# Designing an antibody Fv against an NHE-RF2 chimera

The target is the human Na(+)/H(+) exchange regulatory cofactor NHE-RF2/lysophosphatidic acid receptor 2 chimeric protein.

Target sequence: MPRLCRLVRGEQGYGFHLHGEKGRRGQFIRRVEPGSPAEAAALRAGDRLVEVNGVNVEGETHHQVVQRIKAVEGQTRLLVVDQMDSTL

Starting design, numbered sequentially along each chain: VH: QVQLQQSGSELVRPGASVKLSCKASGYTFTGFNIHWVKQRPGQGLEWIGTIITSTGRTYYDEKFKNKATLTVDTSSSTAFMQLSSLTSEDSAVYFCTRVGLGGPDRPPEEYWGQGTLVTVSA VL: QAVVTQESALTTSPGETVTLTCRSSTGAITTYNFVNWVQEKPDHFFTGLIGDTSKRIPGVPARFSGSLIGHKAALTITGAQTEDESVYFCALENGPYWVFGGGTKLTVL

Predicted complex (target, then binder):
Amino acid sequence: MPRLCRLVRGEQGYGFHLHGEKGRRGQFIRRVEPGSPAEAAALRAGDRLVEVNGVNVEGETHHQVVQRIKAVEGQTRLLVVDQMDSTL
Amino acid sequence: QVQLQQSGSELVRPGASVKLSCKASGYTFTGFNIHWVKQRPGQGLEWIGTIITSTGRTYYDEKFKNKATLTVDTSSSTAFMQLSSLTSEDSAVYFCTRVGLGGPDRPPEEYWGQGTLVTVSA
Amino acid sequence: QAVVTQESALTTSPGETVTLTCRSSTGAITTYNFVNWVQEKPDHFFTGLIGDTSKRIPGVPARFSGSLIGHKAALTITGAQTEDESVYFCALENGPYWVFGGGTKLTVL
């Protein structure tokens, strides 16, 4: 089920980390720091990133996704989906 | 310039309690979390716990959850660790540290206090 | 609960490449884990080297790098220098908790 997460950057950043998975395009939430904007917005490790700031990023590289996150100063909107029961 | 200034050494008796402080400067205190670490002489490091400075929420290693209590005073930008029911096994140097893991928009950071020596002696 | 294991001691020479490892008793260290590397210099002076498994902390010399090798985290010093003689700890995040390794004493002769 998709979730739209709205983040405002704090002094330590947004508090999430991205990584790709072997053999797959697109980016996943690797970690959410406790006490961060990402945690407050209910991002979770393992979430698959679908959109950044209204633009579909499922076919983009890590670098491209990072540039989209940085394109809007101080805030970002992430559309994510939970991984299914196989997200272990 | 980020600094974590820890309180001075402590000489205490078994069974007593001690409260150690870690005063932060050079950054917004509630913007980063504080971890506490123990190092006994000739031993490695043990993570004691973490406090979320913005909320006061805490996480402890199981070994320390009945030994250490972490608190903050945001008005003075100071983190505290109270150690209770002291024994000789609590004699160690205790550190506070601020670790930022980074992210897509910034690099990681790591700052350590200078350590506080606690000596438990009859 | 996890036990994080490091080599207790390693010896290298100036100019050599040396790799320190960090292993978890509870399973493979993966891209979902976070490993920090910290250096203990004399008089209990701790300096962070690597965060987020592979990202060099600003100001740390380029000869230090972090990676995953198989199921372990690794700190590699490419072109070791005499001042690199120190104790090196890894710290592994396991959920909201941290576990330190036992530390590796690196001797540079």
């Amino acid at each position: 089920m998709p979730r739209l997460c709205r983040l405002v950057r704090g002094e330590q950043g947004y508090g999430f980390h991205l990584h790709g998975e072997k053999g797959r395009r697109g980016q996943f939430i690797r970690r959410v720091e406790p006490g961060s904007p990402a945690e407050a917005a209910a991002l979770r490790a393992g979430d698959r990133l679908v959109e950044v700031n209204g633009v579909n990023v499922e076919g983009e590289t890590h670098h491209q996704v990072v540039q989209r996150i940085k394109a809007v100063e101080g805030q970002t909107r992430l559309l994510v989906v939970d991984q299914m029961d196989s997200t272990l | 310039q980020v600094q974590l200034q820890q309180s001075g050494s402590e000489l205490v008796r078994p069974g007593a309690s001690v409260k150690l402080s870690c005063k932060a400067s050079g950054y917004t205190f509630t913007g980063f979390n504080i971890h506490w670490v123990k190092q006994r002489p000739g031993q490695g490091l043990e993570w004691i716990g973490t406090i979320i400075t913005s909320t006061g929420r805490t996480y402890y290693d199981e070994k320390f959850k009945n030994k250490a209590t972490l608190t903050v005073d945001t008005s003075s930008s100071t983190a505290f660790m109270q150690l209770s029911s002291l024994t000789s096994e609590d004699s160690a140097v205790y550190f506070c540290t601020r670790v930022g893991l980074g992210g897509p928009d910034r690099p990681p950071e790591e700052y350590w206090g200078q350590g506080t020596l606690v000596t438990v002696s009859a | 609960q996890a036990v994080v294991t490091q080599e207790s001691a390693l010896t290298t020479s100036p100019g050599e490449t040396v790799t320190l490892t960090c292993r978890s008793s509870t399973g493979a260290i993966t891209t979902y884990n976070f490993v920090n590397w910290v250096q203990e210099k004399p008089d209990h002076f701790f300096t962070g080297l690597i965060g987020d498994t592979s990202k060099r902390i600003p100001g740390v010399p380029a000869r230090f790098s972090g990676s995953l090798i198989g199921h372990k985290a690794a700190l590699t010093i490419t072109g070791a220098q005499t001042e690199d003689e120190s104790v090196y700890f890894c710290a592994l995040e396991n959920g909201p908790y941290w576990v330190f390794g036992g530390g590796t004493k690196l001797t540079v002769l």

All structures and binding outcomes here are computed estimates, and none has been measured.

## The target's strands and neighboring loops

Step 1 looks at VH G100N + VL N33D + VL F34Y, and the predicted call is no real change in binding. VH N100 adds a hydrogen bond to the backbone of target Q12, while VL D33 keeps the backbone bond to target R30. VL Y34 still lies against target H17 and R31 but loses its packing on R30. Gains and losses may cancel, and the starting design stays.

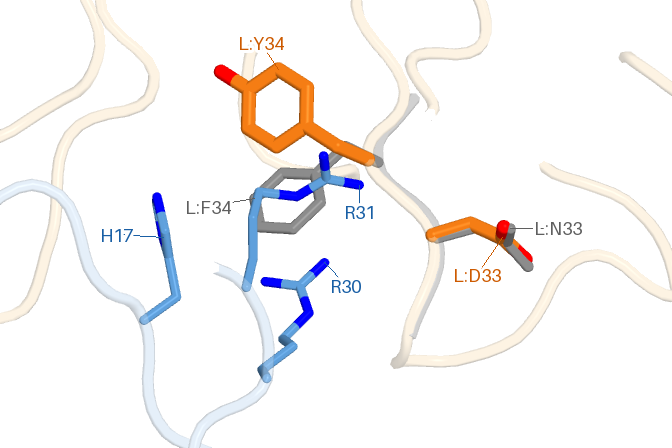
VL F34Y and N33D beside target H17, R30 and R31, with old side chains gray, new ones orange and target residues blue. Here and below, any dashes link polar atoms that lie close in one sampled model; only those that persist from model to model count as bonds in the text.

In step 2, VH Y27D + Y59Q + D105F is predicted to hinder binding severely. The tyrosines only graze target E11 and P34, and VH D105, in CDR-H3, rests on target Y14. The variant cannot be placed reliably, so its contacts are unknown, though an acid near target E11 could be repelled. The changes are dropped.

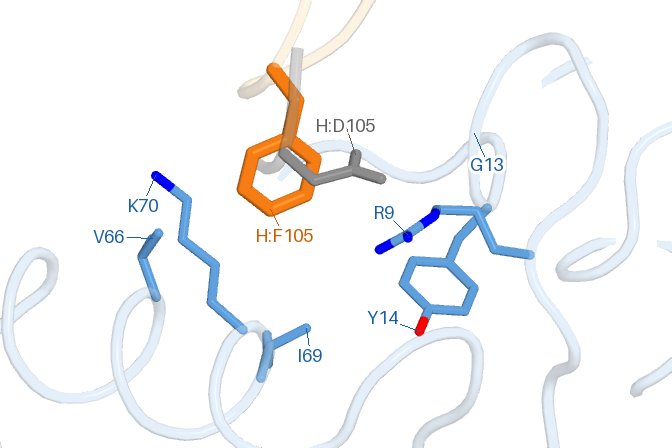
VH D105F near target R9, Y14 and K70.

Carrying VH F32E + G102Y in step 3, the binder is expected to bind far worse than the best design so far. VH F32 packs on target E11 and Q12, and the backbone of VH G102 bonds to target H17. No dependable pose emerges. Acid may suit the first site poorly and bulk the second, and neither change is kept.

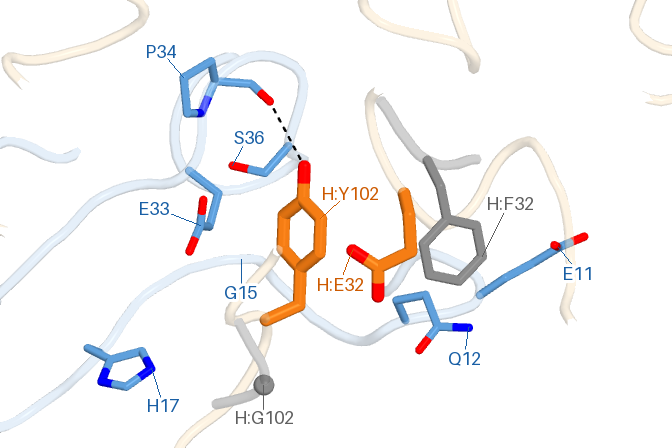
VH G102Y and F32E with target E11, Q12, H17 and E33.

In step 4, the predicted affinity of VH Y27H + VL Y32E + VL N33E comes out behind the best design so far. VL Y32, in CDR-L1, hydrogen-bonds to target H19 and E21, and VL N33 binds target R30 through its backbone. The new pose is uncertain, but replacing the ring with an acid near target E21 is a plausible cost. The starting design stands.

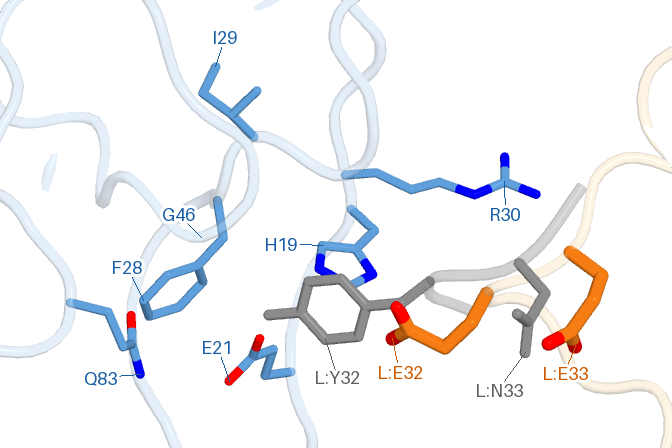
VL Y32E and N33E near target H19, E21 and R30.

## Charged residues and the P34 loop

The takeaway for step 5, VH N33H + VH R57H + VL E93Y, is that predicted binding deteriorates sharply. VH N33 bonds to the backbone of target P34, VH R57 forms a salt bridge with target E39, and VL E93 forms one with target R31. Mostly neutral histidine and tyrosine would not sustain those bridges. No trustworthy pose confirms this, and the changes are discarded.

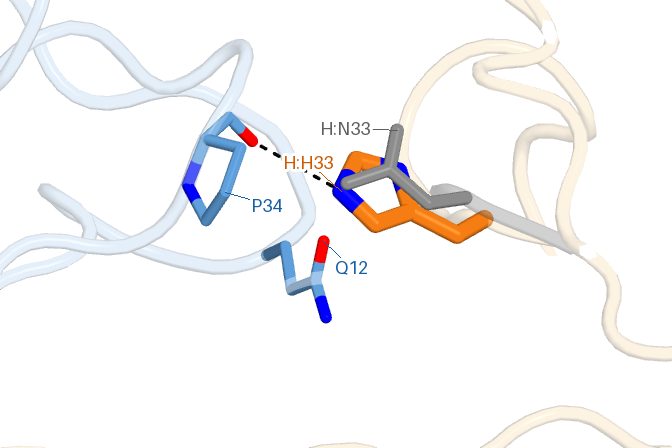
VH N33H beside target Q12 and P34.

Step 6's variant, VH G103I + VL D52S + VL G95L, is modelled as a much weaker binder and is set aside. Serine gives up the salt bridge from VL D52 to target R30. Larger side chains also replace glycines that brush target F16 and H17 (VH G103) and R31 (VL G95). The pose is unresolved, so lost charge and crowding both remain possible causes.

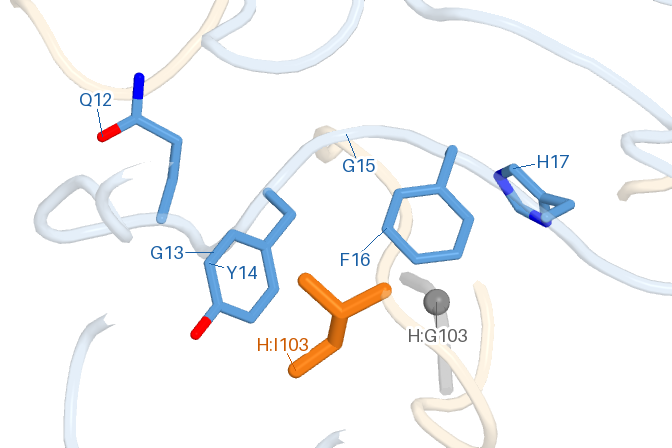
VH G103I along target G15, F16 and H17.

Step 7 looks at VH S54T + VL Y32M + VL G95T, and the predicted call is greatly enhanced binding. VL M32 trades the tyrosine's hydrogen bonds for packing across target H19, F28 and R30, a surface that plausibly suits a flexible, nonpolar chain. VL T95, in CDR-L3, bonds to target R31 and packs on P34. VH T54, like serine, only skims target G35. Elsewhere, VH G31, N33 and L101 gain bonds to target Q12, E33 and H17, respectively. The contacts point toward the VL changes without separating them, and all three enter the best design so far.

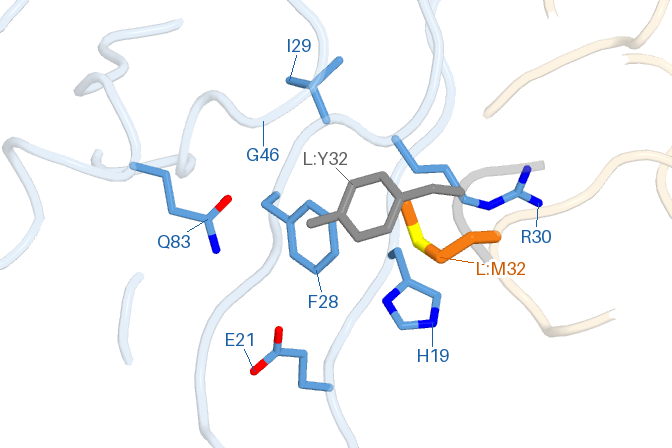
VL Y32M against target H19, F28 and R30.

In step 8, VH D105Y + VL F34Y + VL D52L is predicted to hinder binding badly and is rejected. VH D105 now packs on target R9 and Y14 and bonds to the Y14 backbone, while VL D52 pairs with target R30. The variant has no reliable pose. Since VL F34Y was part of the neutral step 1, removing acids beside arginines is the likelier cause.

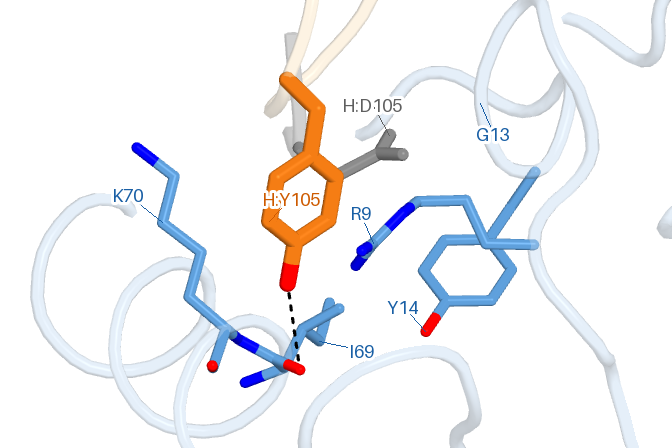
VH D105Y near target R9 and Y14.

## The loop from R9 to Y14 and its surroundings

Carrying VH F32D + D105E in step 9, the binder is expected to bind far worse than the best design so far. VH E105 preserves the aspartate's contacts. VH D32 bonds to target Q12 but gives up the ring's packing on E11 and Q12, and neighboring VH T28, G31 and N33 lose hydrogen bonds. This suggests that the phenylalanine helps seat CDR-H1. Neither change is retained.

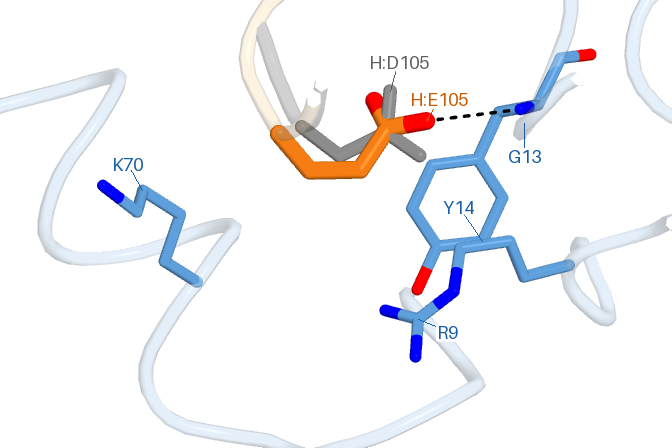
VH D105E beside target R9 and Y14.

In step 10, the predicted affinity of VH R106L + VL T31D comes out ahead. VH R106 sits close to the similarly charged target R9. Leucine removes that repulsion and keeps the packing on target Q12 and G13, though a bond to the E11 backbone goes. VL D31 packs on target H19, where threonine made a hydrogen bond, and its backbone binds target R30. Either change may contribute, and both join the best design so far.

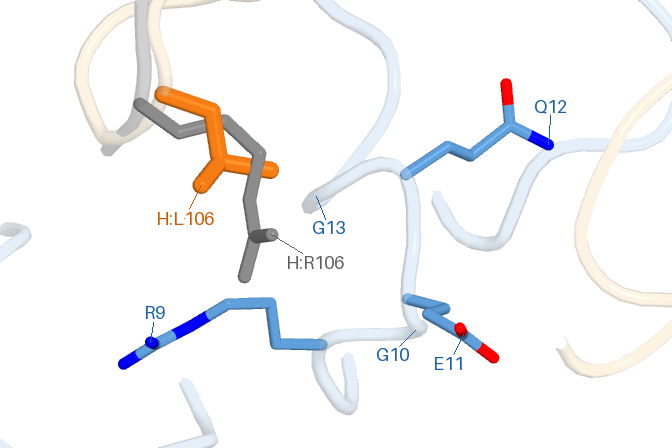
VH R106L with target R9, Q12 and G13.

The takeaway for step 11, VH Y27R + I52F, is a steep fall in predicted binding. VH R27 finds no lasting partner where tyrosine grazed target E11, and VH F52 packs on target P34 as isoleucine did. VH T28 and F32 lose contacts with target E11, and VH N33 loses its bond to target E33. Either change might displace CDR-H1, and both are dropped.

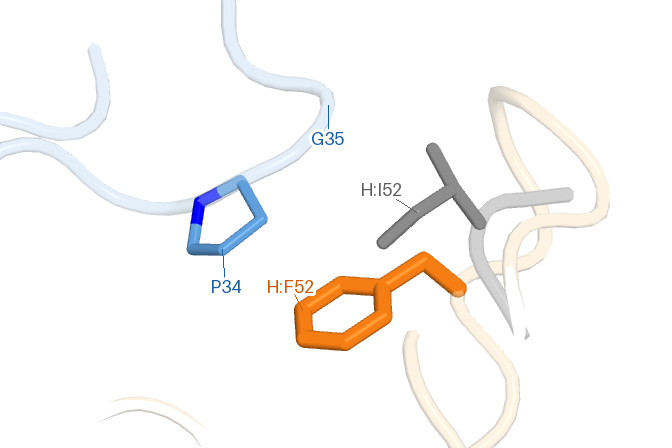
VH I52F beside target P34 and G35.

Step 12's variant, VH F32R + VH R57K + VL T95Y, is modelled as a weaker binder and is not kept. VH R32 gains hydrogen bonds to target Q12 and a salt bridge to E33. However, VH K57 fails to hold target E39, VL Y95 packs on target R31 without threonine's hydrogen bond, and VH N33 lets go of target E33 and P34. The new polar contacts apparently do not repay these losses.

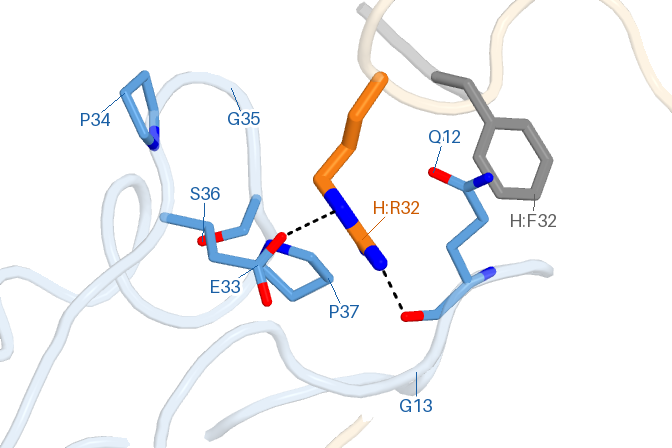
VH F32R with target Q12, E33 and P34.

## CDR-H3 and the surface around H17

Step 13 looks at VH G31P + VH G103L + VL F34Y, and the predicted call is greatly reduced binding. VH P31 packs on target Q12 in place of glycine's backbone bond, and VH L103 meets target G15 rather than brushing F16 and H17. VL Y34 keeps the phenylalanine's contacts, so suspicion falls on the lost glycines, whose flexibility may matter. The changes are discarded.

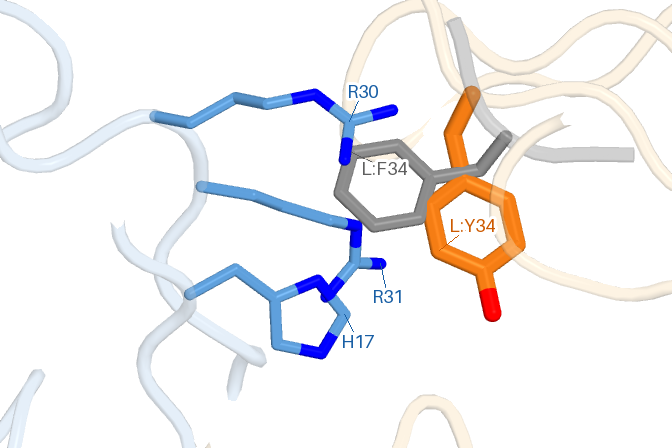
VL F34Y against target H17, R30 and R31.

In step 14, VH T28K + VH G102M + VL M32H is predicted to hinder binding severely. VH K28 loses threonine's hydrogen bonds to target E11, and VL H32 only brushes the target H19 and R30 that methionine packed against. VH M102 trades the bond to target H17 for packing on Q12, G15 and E33 and backbone bonds to Y14 and G15. VH D105 and L106 lose packing, suggesting a shifted CDR-H3. None of this carries forward.

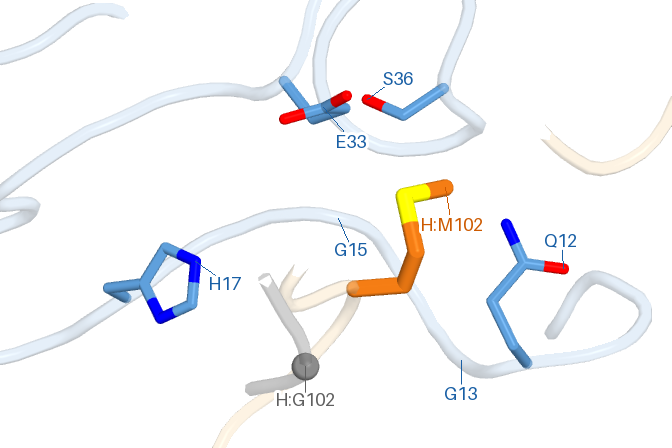
VH G102M among target Q12, G15, H17 and E33.

Carrying VH I52V + T54S + G100N in step 15, the binder is expected to bind better and becomes the best design so far. VH V52 still packs on target P34, now joined by VH Y59, perhaps because valine leaves more room. VH S54 restores the starting residue and still skims target G35. VH N100 again adds a bond to the target Q12 backbone, though its presence in the neutral step 1 leaves its share uncertain.

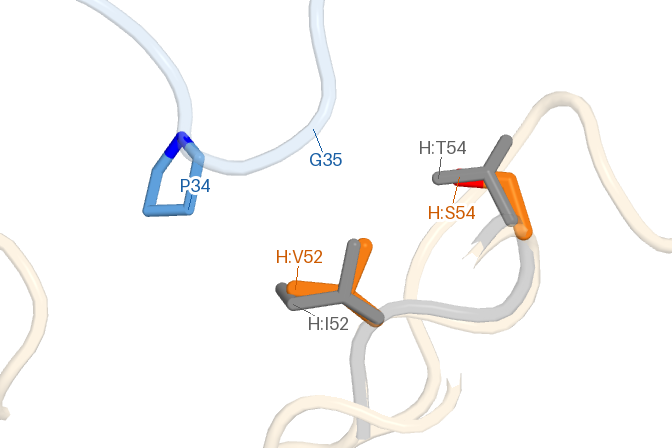
VH I52V and T54S beside target P34 and G35.

## Contacts around H19, R31 and Q12

In step 16, the predicted affinity of VH F32E + VH L101I + VL D31G comes out far behind. VH E32 loses packing on target E11 and puts a negative charge near target E33. VH I101 packs on target H17 and R31 but lacks leucine's backbone bond to H17. VL G31 keeps the backbone bond to target R30 and abandons H19. Each change gives something up, and none is kept.

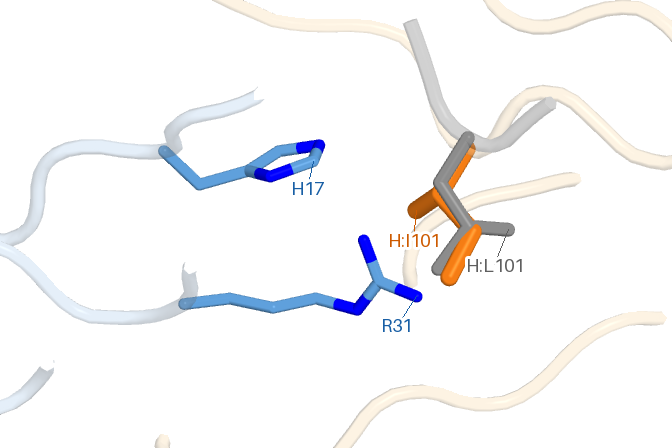
VH L101I beside target H17 and R31.

The takeaway for step 17, VH F32N + VH G103H + VL E93W, is that predicted binding deteriorates greatly. The changes remove the ring on target E11 and Q12, add bulk near target F16 and H17, and take away the acid paired with target R31. Without a credible pose the cause stays open, and the variant is rejected.

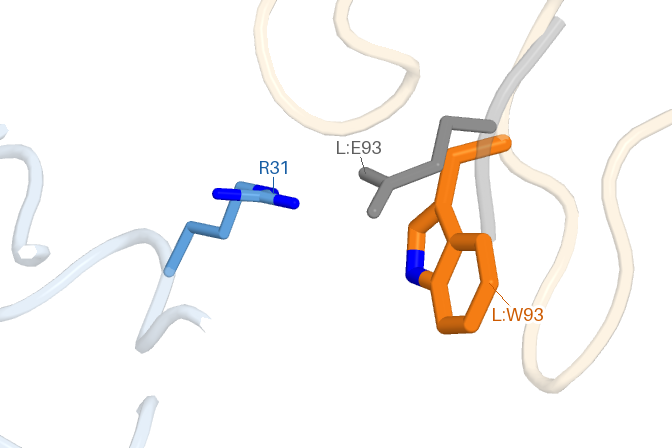
VL E93W near target R31, with the variant laid onto the earlier design's pose.

Step 18's variant, VH L106Q + VL D31N, is modelled as a roughly equivalent binder. VH Q106 replaces packing on target Q12 and G13 with bonds to their backbone. VL N31 keeps the packing on target H19 and the backbone bond to R30, but loses the hydrogen bond to H19. Both sites seem to tolerate a neutral amide, and the best design so far stays.

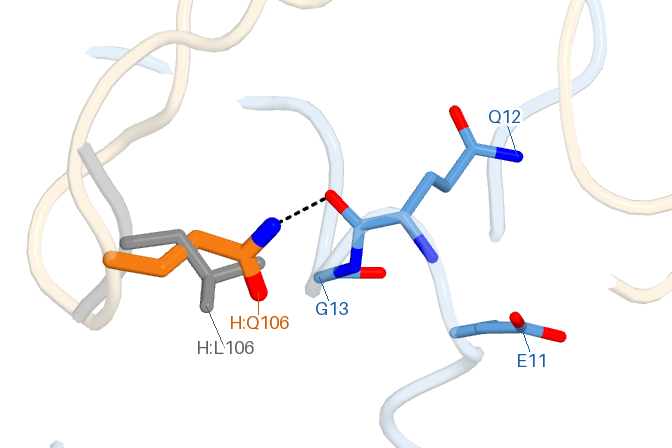
VH L106Q beside target Q12 and G13.

## What this target wants from a binder

The overall best is the design from step 15, predicted to bind far better than the start, with a confidently modelled interface. It carries VH I52V + G100N + R106L and VL T31D + Y32M + G95T.

Final design: VH: QVQLQQSGSELVRPGASVKLSCKASGYTFTGFNIHWVKQRPGQGLEWIGTIVTSTGRTYYDEKFKNKATLTVDTSSSTAFMQLSSLTSEDSAVYFCTRVNLGGPDLPPEEYWGQGTLVTVSA VL: QAVVTQESALTTSPGETVTLTCRSSTGAITDMNFVNWVQEKPDHFFTGLIGDTSKRIPGVPARFSGSLIGHKAALTITGAQTEDESVYFCALENTPYWVFGGGTKLTVL

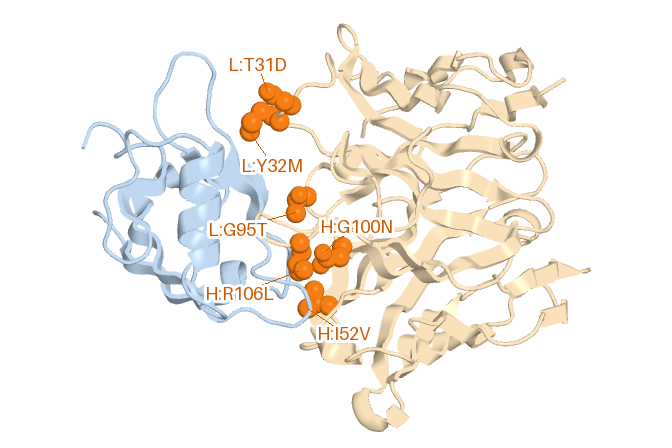
The whole final complex, with the target pale blue, the binder pale orange and side chains that differ from the start as orange spheres.

Changes always came in groups, so preferences at single positions are inferences. The predictions favor complementary charges: acids at VH 105, VL 52 and VL 93 for target R9, R30 and R31, and arginine at VH 57 for target E39. At VH 106, near target R9, they favor an uncharged residue such as leucine or glutamine.

For packing, they favor VH F32 on target E11 and Q12, VL M32 across H19, F28 and R30, VL F34 on H17, R30 and R31, and a compact VH V52 beside VH Y59 on P34. VH P104, never varied, rests on target F16, V66 and I69. Small polar residues supply hydrogen bonds: VH T28 to target E11, VH N33 to E33 and P34, VH N100 to Q12, VL D31 to H19 and VL T95 to R31. The backbone of VH L101 and G102 holds target H17.

The predictions argue against polar or charged replacements for VH F32, bulk at VH G102 or G103, and giving up the salt bridges. Every variant that replaces VH Y27 also fares worse in the models, although its light contact does not explain why.